Researcher: The target is gas vesicle protein, with this sequence: MANTRAHATPQSDAFLQFLVNLVNNGDGLQGIGVTLQMGGMLLGGTIISGADYFDRFADGFASALQADTDDRESVRRTLAELGDVFRLPQPVEPLPNYIHLSDALFFTTDGEPISEQPTLWRGRLSEVDGFVLGRLQPKG

The starting minibinder is: GKRTLPEDVQIFLRAARELVELARKGLLDPERRRQAMDVMIGINRFLRRYAPGDREANAELLRLAEKLLEAMPEERAKWDPAYEEFEFKARQ

Folding the sequences together gives this model.
């Protein structure tokens, strides 16, 4: 089953990792538009920091929760804290292994939309086959 | 700033406990249940990568992950690689 050859496991694109690290470490830095190729699809979005991602994720999760206001706020705070690991300066090494996107949209490799609503998204950099700067947009 | 790794681990365990509580109370709609699983998987991957030697924290996370799956059994079959990373079977 598994090949036991002694060679490096697949690595993430170091330039993309560098961009992700810049966004994670740049307080106030504007996001970077990208299009990722992964899983046989294209994924367009804006690179945001992990801290920003978890703040936004926590807000959305809590607002949808079937609970009273106090419980929603408690949950929001607890989940937002997951992003605290990204609020400190990120070390140059090891390079980040996750990328966080806002306003993410999926397309076929021919550019046809798969998703219609922008979404918050995160994923492993090792799963990205390639990328270009700039976002794909739906026609219009 | 100087947030330490042990402090990050405790933040992650607190979040995992909150997700289990919400699931056990039946407060998560189907989309929040999927999101909760995604968060739990992410926490496990973080602990295994950055705190593999913290045996107590990793053992607690495994217990919490099992409780979460007990509350959301429909999500168990959807965790293809995550089952191995959570080491649920290591409880045996």
């Amino acid at each position: 089953m598994a090949n036991t050859r002694a060679h490096a496991t697949p690595q993430s694109d170091a330039f993309l990792q560098f961009l992700v690290n810049l966004v994670n470490n740049g307080d106030g830095l504007q996001g970077i538009g990208v299009t990722l190729q992964m899983g046989g699809m294209l994924l367009g979005g804006t690179i945001i920091s992990g801290a920003d991602y978890f703040d936004r994720f926590a807000d959305g999760f809590a607002s949808a929760l079937q609970a009273d206001t106090d419980d929603r706020e408690s949950v929001r705070r607890t989940l937002a804290e997951l992003g605290d690991v990204f609020r400190l300066p990120q070390p140059v090494e090891p390079l980040p292994n996750y990328i966080h996107l806002s306003d993410a949209l999926f397309f076929t490799t021919d550019g046809e939309p798969i998703s219609e609503q922008p979404t918050l998204w995160r994923g492993r950099l090792s799963e990205v086959d390639g990328f270009v700067l700039g976002r794909l947009q739906p026609k219009g | 700033g100087k947030r330490t790794l042990p402090e990050d681990v405790q933040i992650f365990l607190r979040a995992a406990r909150e997700l289990v509580e919400l699931a056990r109370k039946g407060l998560l709609d189907p989309e929040r249940r999927r999101q909760a699983m995604d968060v739990m998987i992410g926490i496990n991957r973080f602990l295994r990568r950055y705190a593999p030697g913290d045996r107590e924290a990793n053992a607690e996370l495994l217990r919490l992950a099992e409780k979460l799956l007990e509350a959301m059994p429909e999500e168990r079959a959807k965790w293809d690689p995550a089952y191995e990373e959570f080491e649920f079977k290591a409880r045996q």

Modeller: All structures and binding outcomes here are computed predictions, not measurements.

Researcher: As a first step, does the binder attach better after Gln35→Ile?

Modeller: No, it is predicted to attach far less well. Gln35, in the binder's second helix, rests against the target's Phe57 and Phe61. With isoleucine, the binder has no reliable placement on the target. A hydrophobic side chain might seem suited to those rings, but one that branches so near the backbone may have the wrong shape. The starting design remains the reference, the best so far.

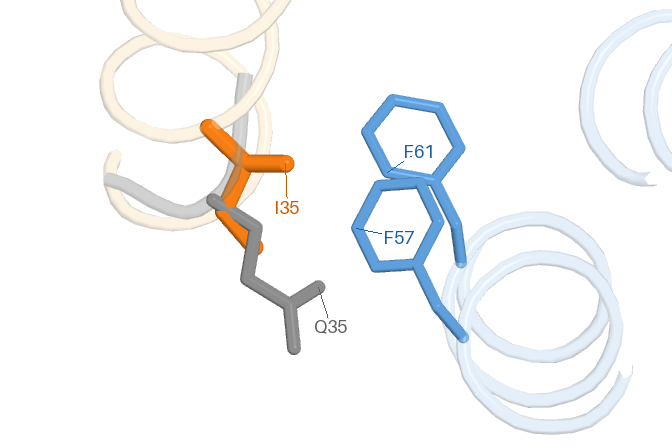
Gln35→Ile beside target Phe57 and Phe61, with the old side chain gray, the new one orange and target residues blue. Here and below, any dashes link polar atoms that lie close in one sampled model; the description keeps to bonds found in a majority of the models.

Researcher: Would binding be better or worse after Leu27→Gln?

Modeller: Worse, by the prediction. Leu27 lies in a binder loop and only grazes target Leu65 and Gln66. Glutamine grazes them too, along with Ala67, so the contacts don't explain the loss. Leucine may help hold the loop in shape.

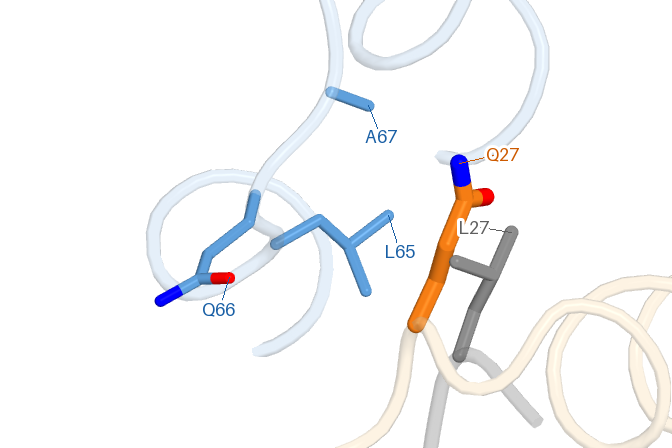
Leu27→Gln with target Leu65, Gln66 and Ala67.

Researcher: Should Leu22→Trp go into affinity maturation?

Modeller: No, it is expected to undermine binding severely. Leu22, in the binder's first helix, nestles against target Leu65 and Val75, a good hydrophobic match. Tryptophan yields no trustworthy complex, perhaps because its large rings cannot fit there.

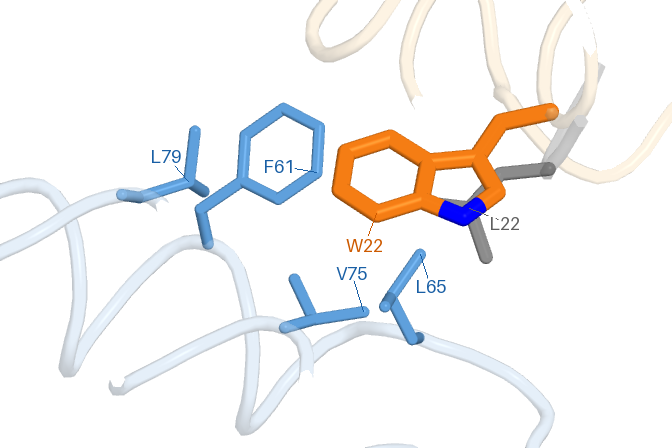
Leu22→Trp with target Phe61, Leu65, Val75 and Leu79.

Researcher: Does Leu27→Glu leave affinity intact?

Modeller: No, predicted affinity drops sharply. Where leucine brushes target Leu65 and Gln66, glutamate leaves the whole binding arrangement uncertain. Both polar replacements do harm, the charged one more, which suggests that this loop position prefers a nonpolar residue despite its light contact.

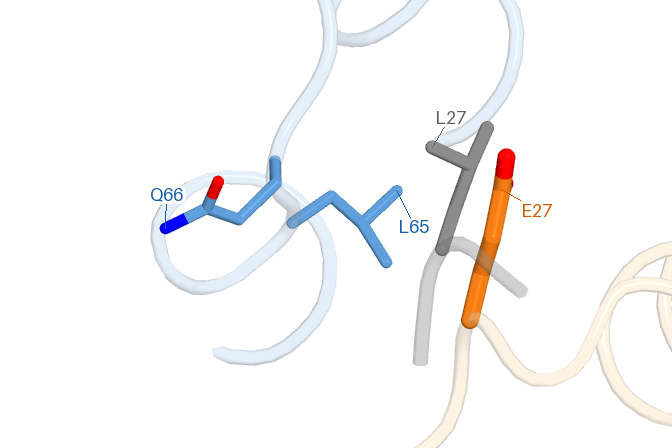
Leu27→Glu with target Leu65 and Gln66.

Researcher: Does Lys2→Leu help the binder attach?

Modeller: No, modelled attachment is weaker. Lys2, in the binder's opening loop, skims target Leu88, while leucine settles against target Pro89. Next door, binder Arg3 trades its salt bridge with target Asp84 for a hydrogen bond to that residue's backbone. The trade may cost more than the new packing returns.

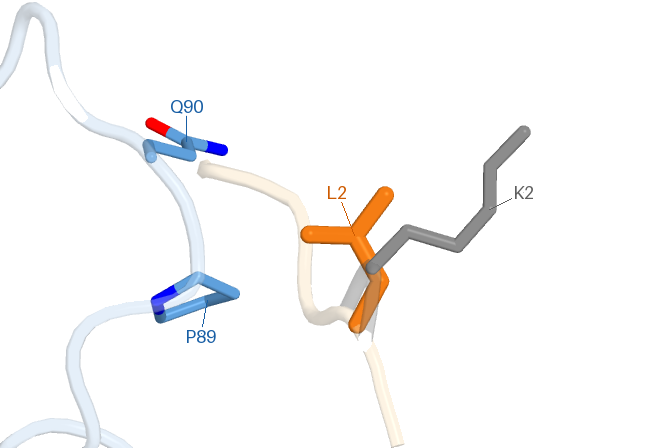
Lys2→Leu with target Pro89 and Gln90.

Researcher: Is binding better or worse with Leu22→Met?

Modeller: Far worse, as computed. Leucine's fit against target Leu65 and Val75 gives way to a complex too uncertain to interpret. Since flexible methionine and bulky tryptophan both fare badly, I infer that the site needs leucine's shape as well as its hydrophobicity.

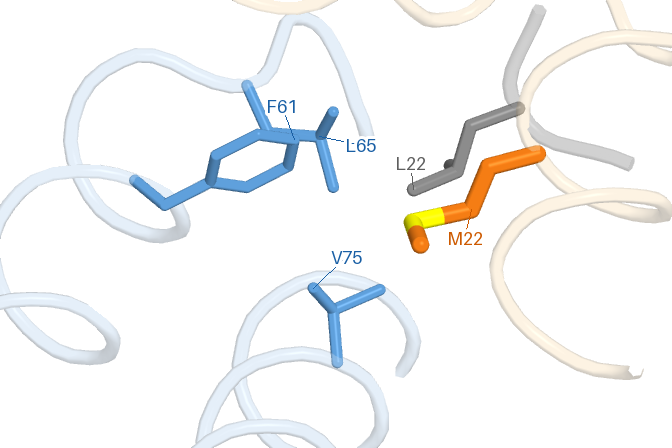
Leu22→Met with target Phe61, Leu65 and Val75.

Researcher: Is Phe12→Asn worth carrying forward?

Modeller: Yes, it is predicted to boost binding greatly, and this variant becomes the reference. Phe12, in the binder's first helix, lies against target Leu82 and Val85, whereas the smaller asparagine keeps only Leu82. Hydrogen bonds appear elsewhere: from binder Arg3 to the backbone of target Asp84, binder Arg45 to target Tyr98, and binder Arg49 to the backbone of target Leu95. Removing the ring may let the binder seat itself better, even at the price of some local hydrophobic contact.

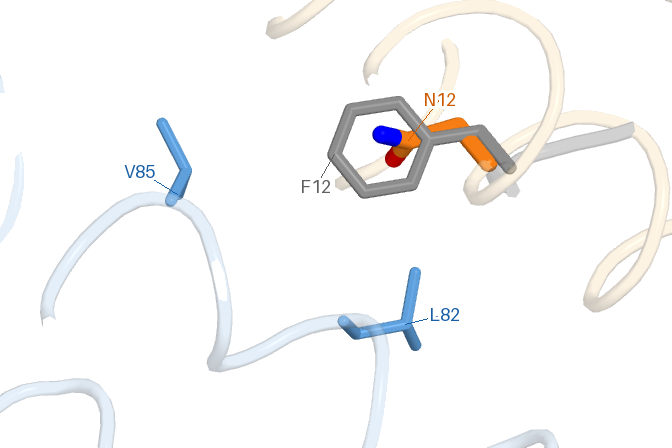
Phe12→Asn with target Leu82 and Val85.

Researcher: On that reference, is affinity preserved after Ile11→Phe?

Modeller: No, computed affinity falls steeply. Ile11, in the binder's first helix, meets target Glu81 and Leu82, but phenylalanine meets only Glu81. The binder shifts, its Arg3 loses the hydrogen bond to target Asp84, and its Leu22 parts from target Leu65. The extra bulk probably levers the helix out of place, so Ile11 stays.

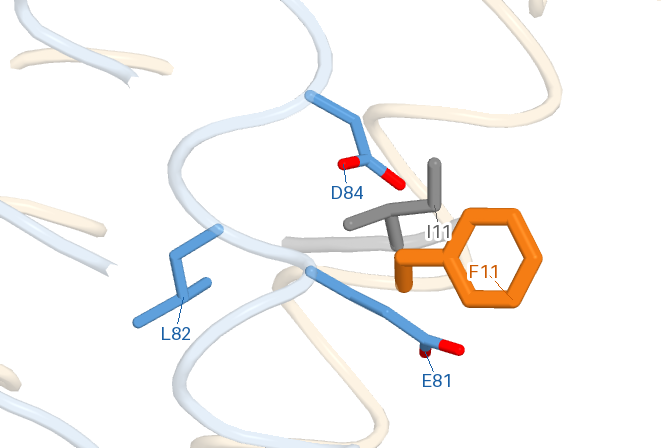
Ile11→Phe with target Glu81, Leu82 and Asp84.

Researcher: Does the binder hold on better after Asp8→Leu?

Modeller: Yes, it is predicted to hold on better. Asp8, in the binder's first helix, sits against target Val85, and leucine covers both Val85 and Asp84. That plausibly gives the valine a nonpolar partner while removing a negative charge near an acidic stretch. Binder Arg3 gains a salt bridge with target Glu81 but loses its hydrogen bond to the Asp84 backbone, and binder Tyr50 now reaches target Val92 and Glu93. The reference now carries Asp8→Leu/Phe12→Asn.

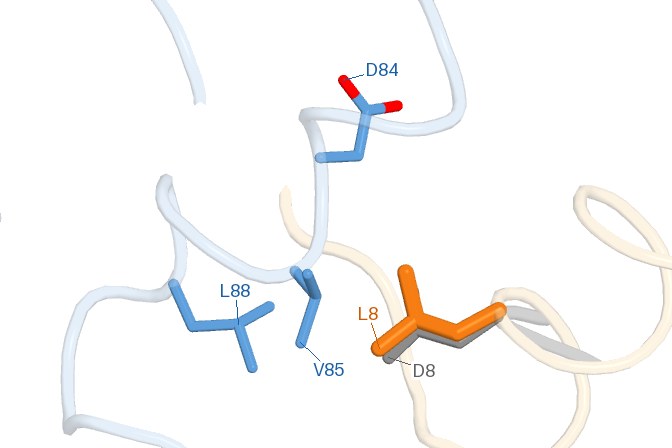
Asp8→Leu with target Asp84, Val85 and Leu88.

Researcher: Would the binder bind better or worse after Arg49→His?

Modeller: Neither, it is expected to be similar. Arg49, in the binder's second helix, leans on target Pro94 and Asn97 and hydrogen-bonds to the backbone of target Leu95. Histidine does the same. Binder Tyr50 adds contact with target Val85, without evident benefit, so the reference stands.

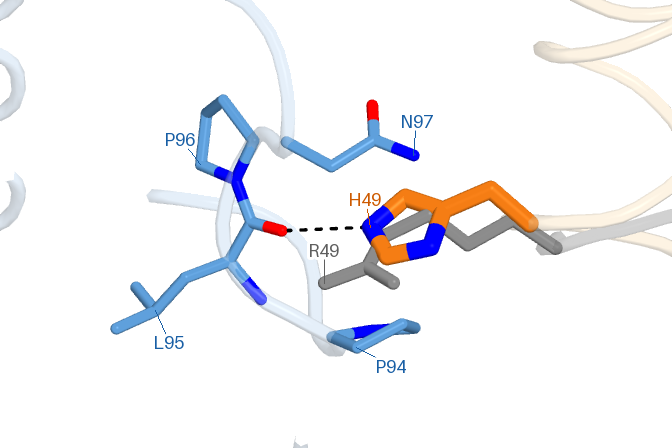
Arg49→His with target Pro94, Leu95, Pro96 and Asn97.

Researcher: Does Arg32→His belong in a maturation round?

Modeller: It is optional, as predicted binding seems unaffected. Arg32, in the binder's second helix, lies along target Phe61 and Ala64. Histidine keeps these, adds target Leu65 and hydrogen-bonds to the Phe61 backbone, but binder Leu19 loses touch with Phe61. The gains and the loss may cancel, and the reference keeps arginine.

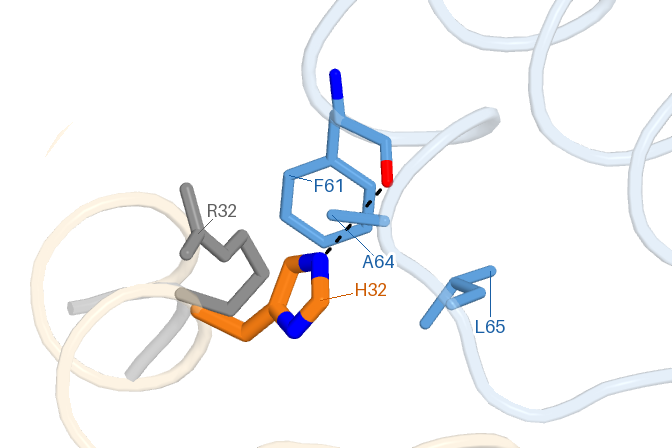
Arg32→His with target Phe61, Ala64 and Leu65.

Researcher: Does affinity stay the same with Arg14→Thr?

Modeller: Yes, modelled affinity is about the same. Arg14, in the binder's first helix, forms a salt bridge with target Glu81, while threonine only just reaches target Thr78. The bridge apparently adds little, as often happens when water competes for the charges. The reference is unchanged.

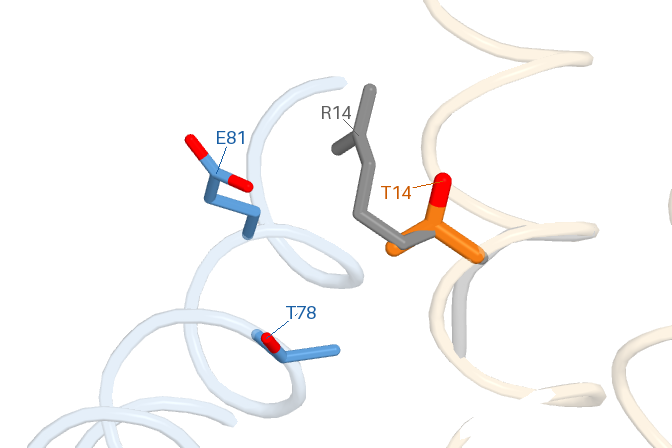
Arg14→Thr with target Thr78 and Glu81.

Researcher: Is attachment any better after Gln92→Asn?

Modeller: No, it is predicted to be about as before. This is the binder's last residue, and neither amide makes lasting contact with the target. The replacement is not kept.

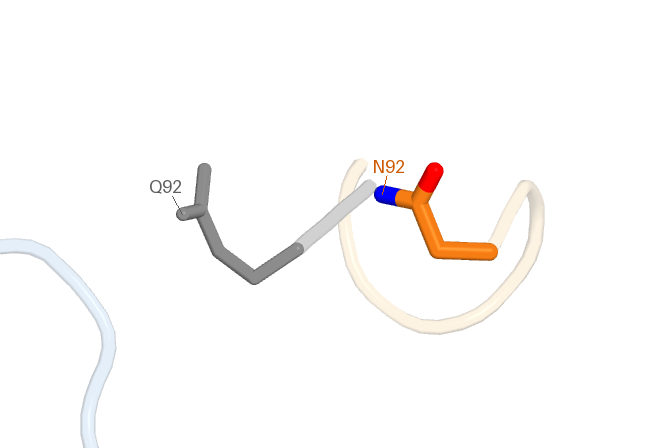
Gln92→Asn, with the old binder overlaid on the new pose and no target residue near enough to draw.

Researcher: Would the binder do better or worse with Arg14→Asn?

Modeller: Neither, computed binding is similar, and the reference holds. Like threonine, asparagine gives up the salt bridge with target Glu81 and scarcely meets target Thr78. This step strengthens the inference that the bridge is dispensable.

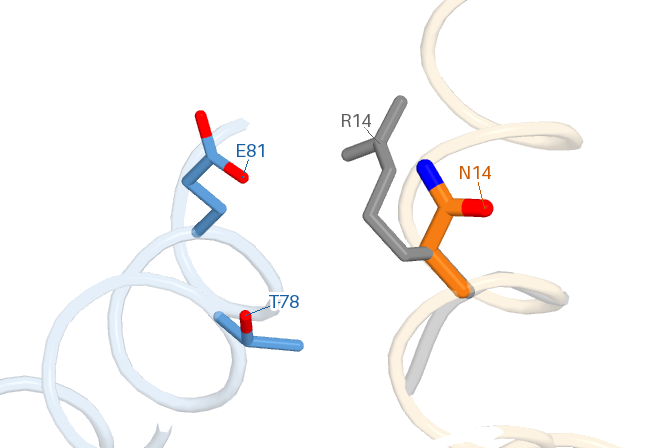
Arg14→Asn with target Thr78 and Glu81.

Researcher: Should Arg3→Lys be taken forward?

Modeller: There is no need, since predicted binding hardly changes. From the binder's opening loop, Arg3 pairs with target Glu81 and Asp84. Lysine retains the packing and salt bridge with Asp84 alone, and binder Ile11 gains contact with that aspartate. A positive charge near Asp84 may be sufficient.

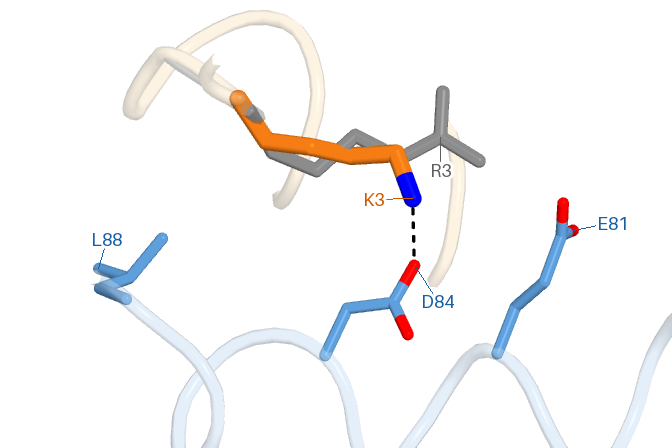
Arg3→Lys with target Glu81, Asp84 and Leu88.

Researcher: Does Arg45→Ala leave affinity intact?

Modeller: Yes, it is expected to be intact, and the reference stays. Arg45, in the binder's second helix, hydrogen-bonds to target Tyr98 and presses against both it and target Arg124, bringing like charges together. Alanine keeps only the packing with Tyr98, while binder Glu84 forms a salt bridge with Arg124. More favorable charge pairing may offset the lost hydrogen bond.

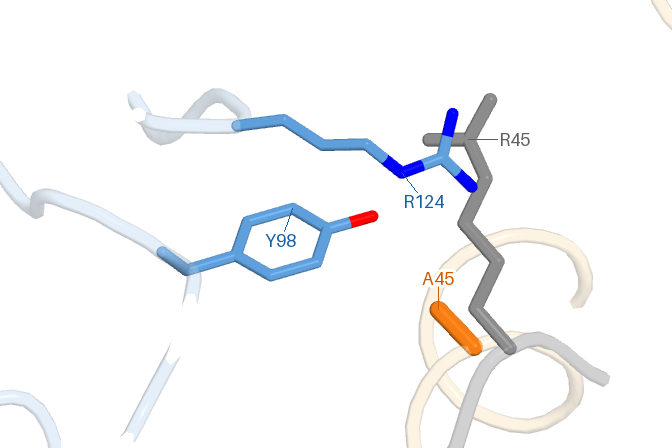
Arg45→Ala with target Tyr98 and Arg124.

Researcher: Does Arg49→Leu make the binder attach better?

Modeller: No, modelled attachment is much as before, so it is not adopted. Leucine still rests on target Pro94 but lacks arginine's contact with target Asn97, and its side chain cannot hydrogen-bond to the Leu95 backbone. Those polar interactions seem inessential.

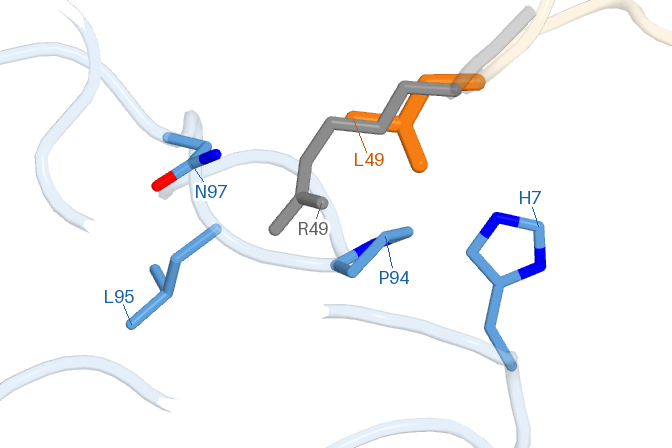
Arg49→Leu with target His7, Pro94, Leu95 and Asn97.

Researcher: And is binding better or worse after Arg49→Glu?

Modeller: Neither, the prediction is again similar, leaving the reference in place. Glutamate reverses the charge and has no persistent contact with the target, giving up Pro94, Leu95 and Asn97. With histidine and leucine also tolerated, this side chain probably contributes little, however well connected it looks.

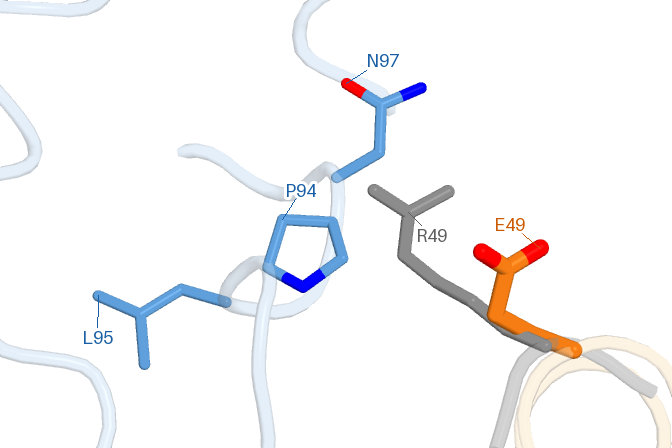
Arg49→Glu with target Pro94, Leu95 and Asn97.

Researcher: Should Gln35→Trp go into affinity maturation?

Modeller: No, it is predicted to weaken binding. Tryptophan lies against target Phe57 and Phe61 just as glutamine does, so the contacts offer no clear cause. Taken with isoleucine, the result suggests that a slender, flexible side chain with a polar tip suits this spot better than hydrophobic bulk.

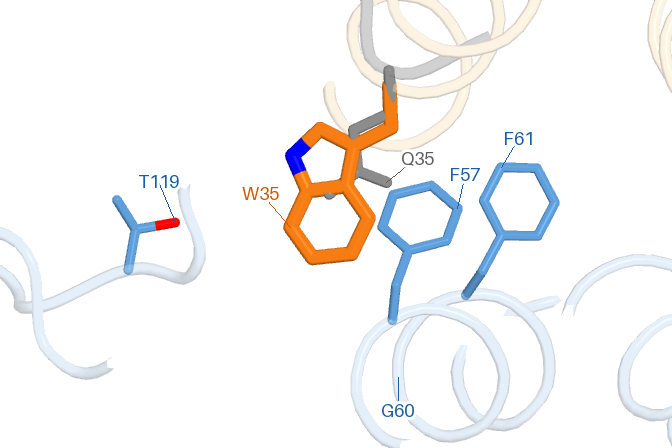
Gln35→Trp with target Phe57, Gly60, Phe61 and Thr119.

Researcher: Which design is best overall?

Modeller: The one with Asp8→Leu/Phe12→Asn. It is predicted to bind far better than the start, with a confidently modelled interface. Its sequence is: GKRTLPELVQINLRAARELVELARKGLLDPERRRQAMDVMIGINRFLRRYAPGDREANAELLRLAEKLLEAMPEERAKWDPAYEEFEFKARQ

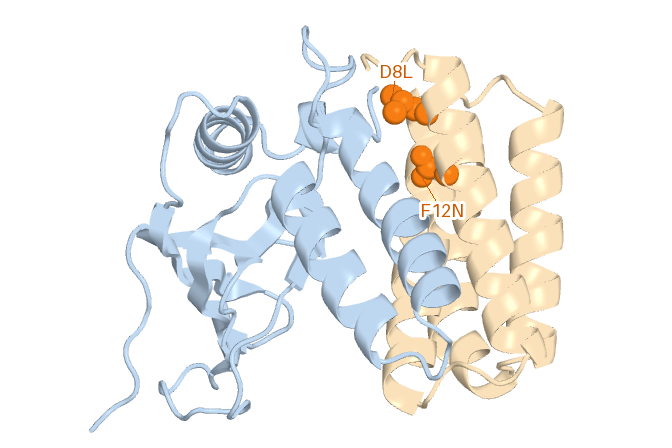
The whole final complex, with the target pale blue, the binder pale orange and the Asp8→Leu/Phe12→Asn side chains as orange spheres.

Researcher: What does this target want from a binder?

Modeller: The predictions favor closely fitted side chains of modest size over the target's hydrophobic helical surfaces. Along target Glu81 to Val85, that means leucine over aspartate at binder position 8, and isoleucine at 11 and asparagine at 12 over phenylalanine. Around target Phe57, Phe61, Leu65 and Val75, they favor keeping binder Leu22 and Gln35, with nonpolar Leu27 at the edge. Binder Ala15, Leu19, Leu28, Val39, Ile43, Phe46 and Tyr50 also line the interface, though no step tests them.

At the binder's tip, they favor Lys2 over leucine and accept arginine or lysine at position 3, facing target Asp84. The binder's arginines at 14, 32, 45 and 49 can each be replaced with little predicted effect. What they advise against in the binder is aromatic bulk at 11, 12, 22 or 35, polar or acidic residues at 27, and hydrophobic replacements of a different shape, such as methionine at 22 or isoleucine at 35.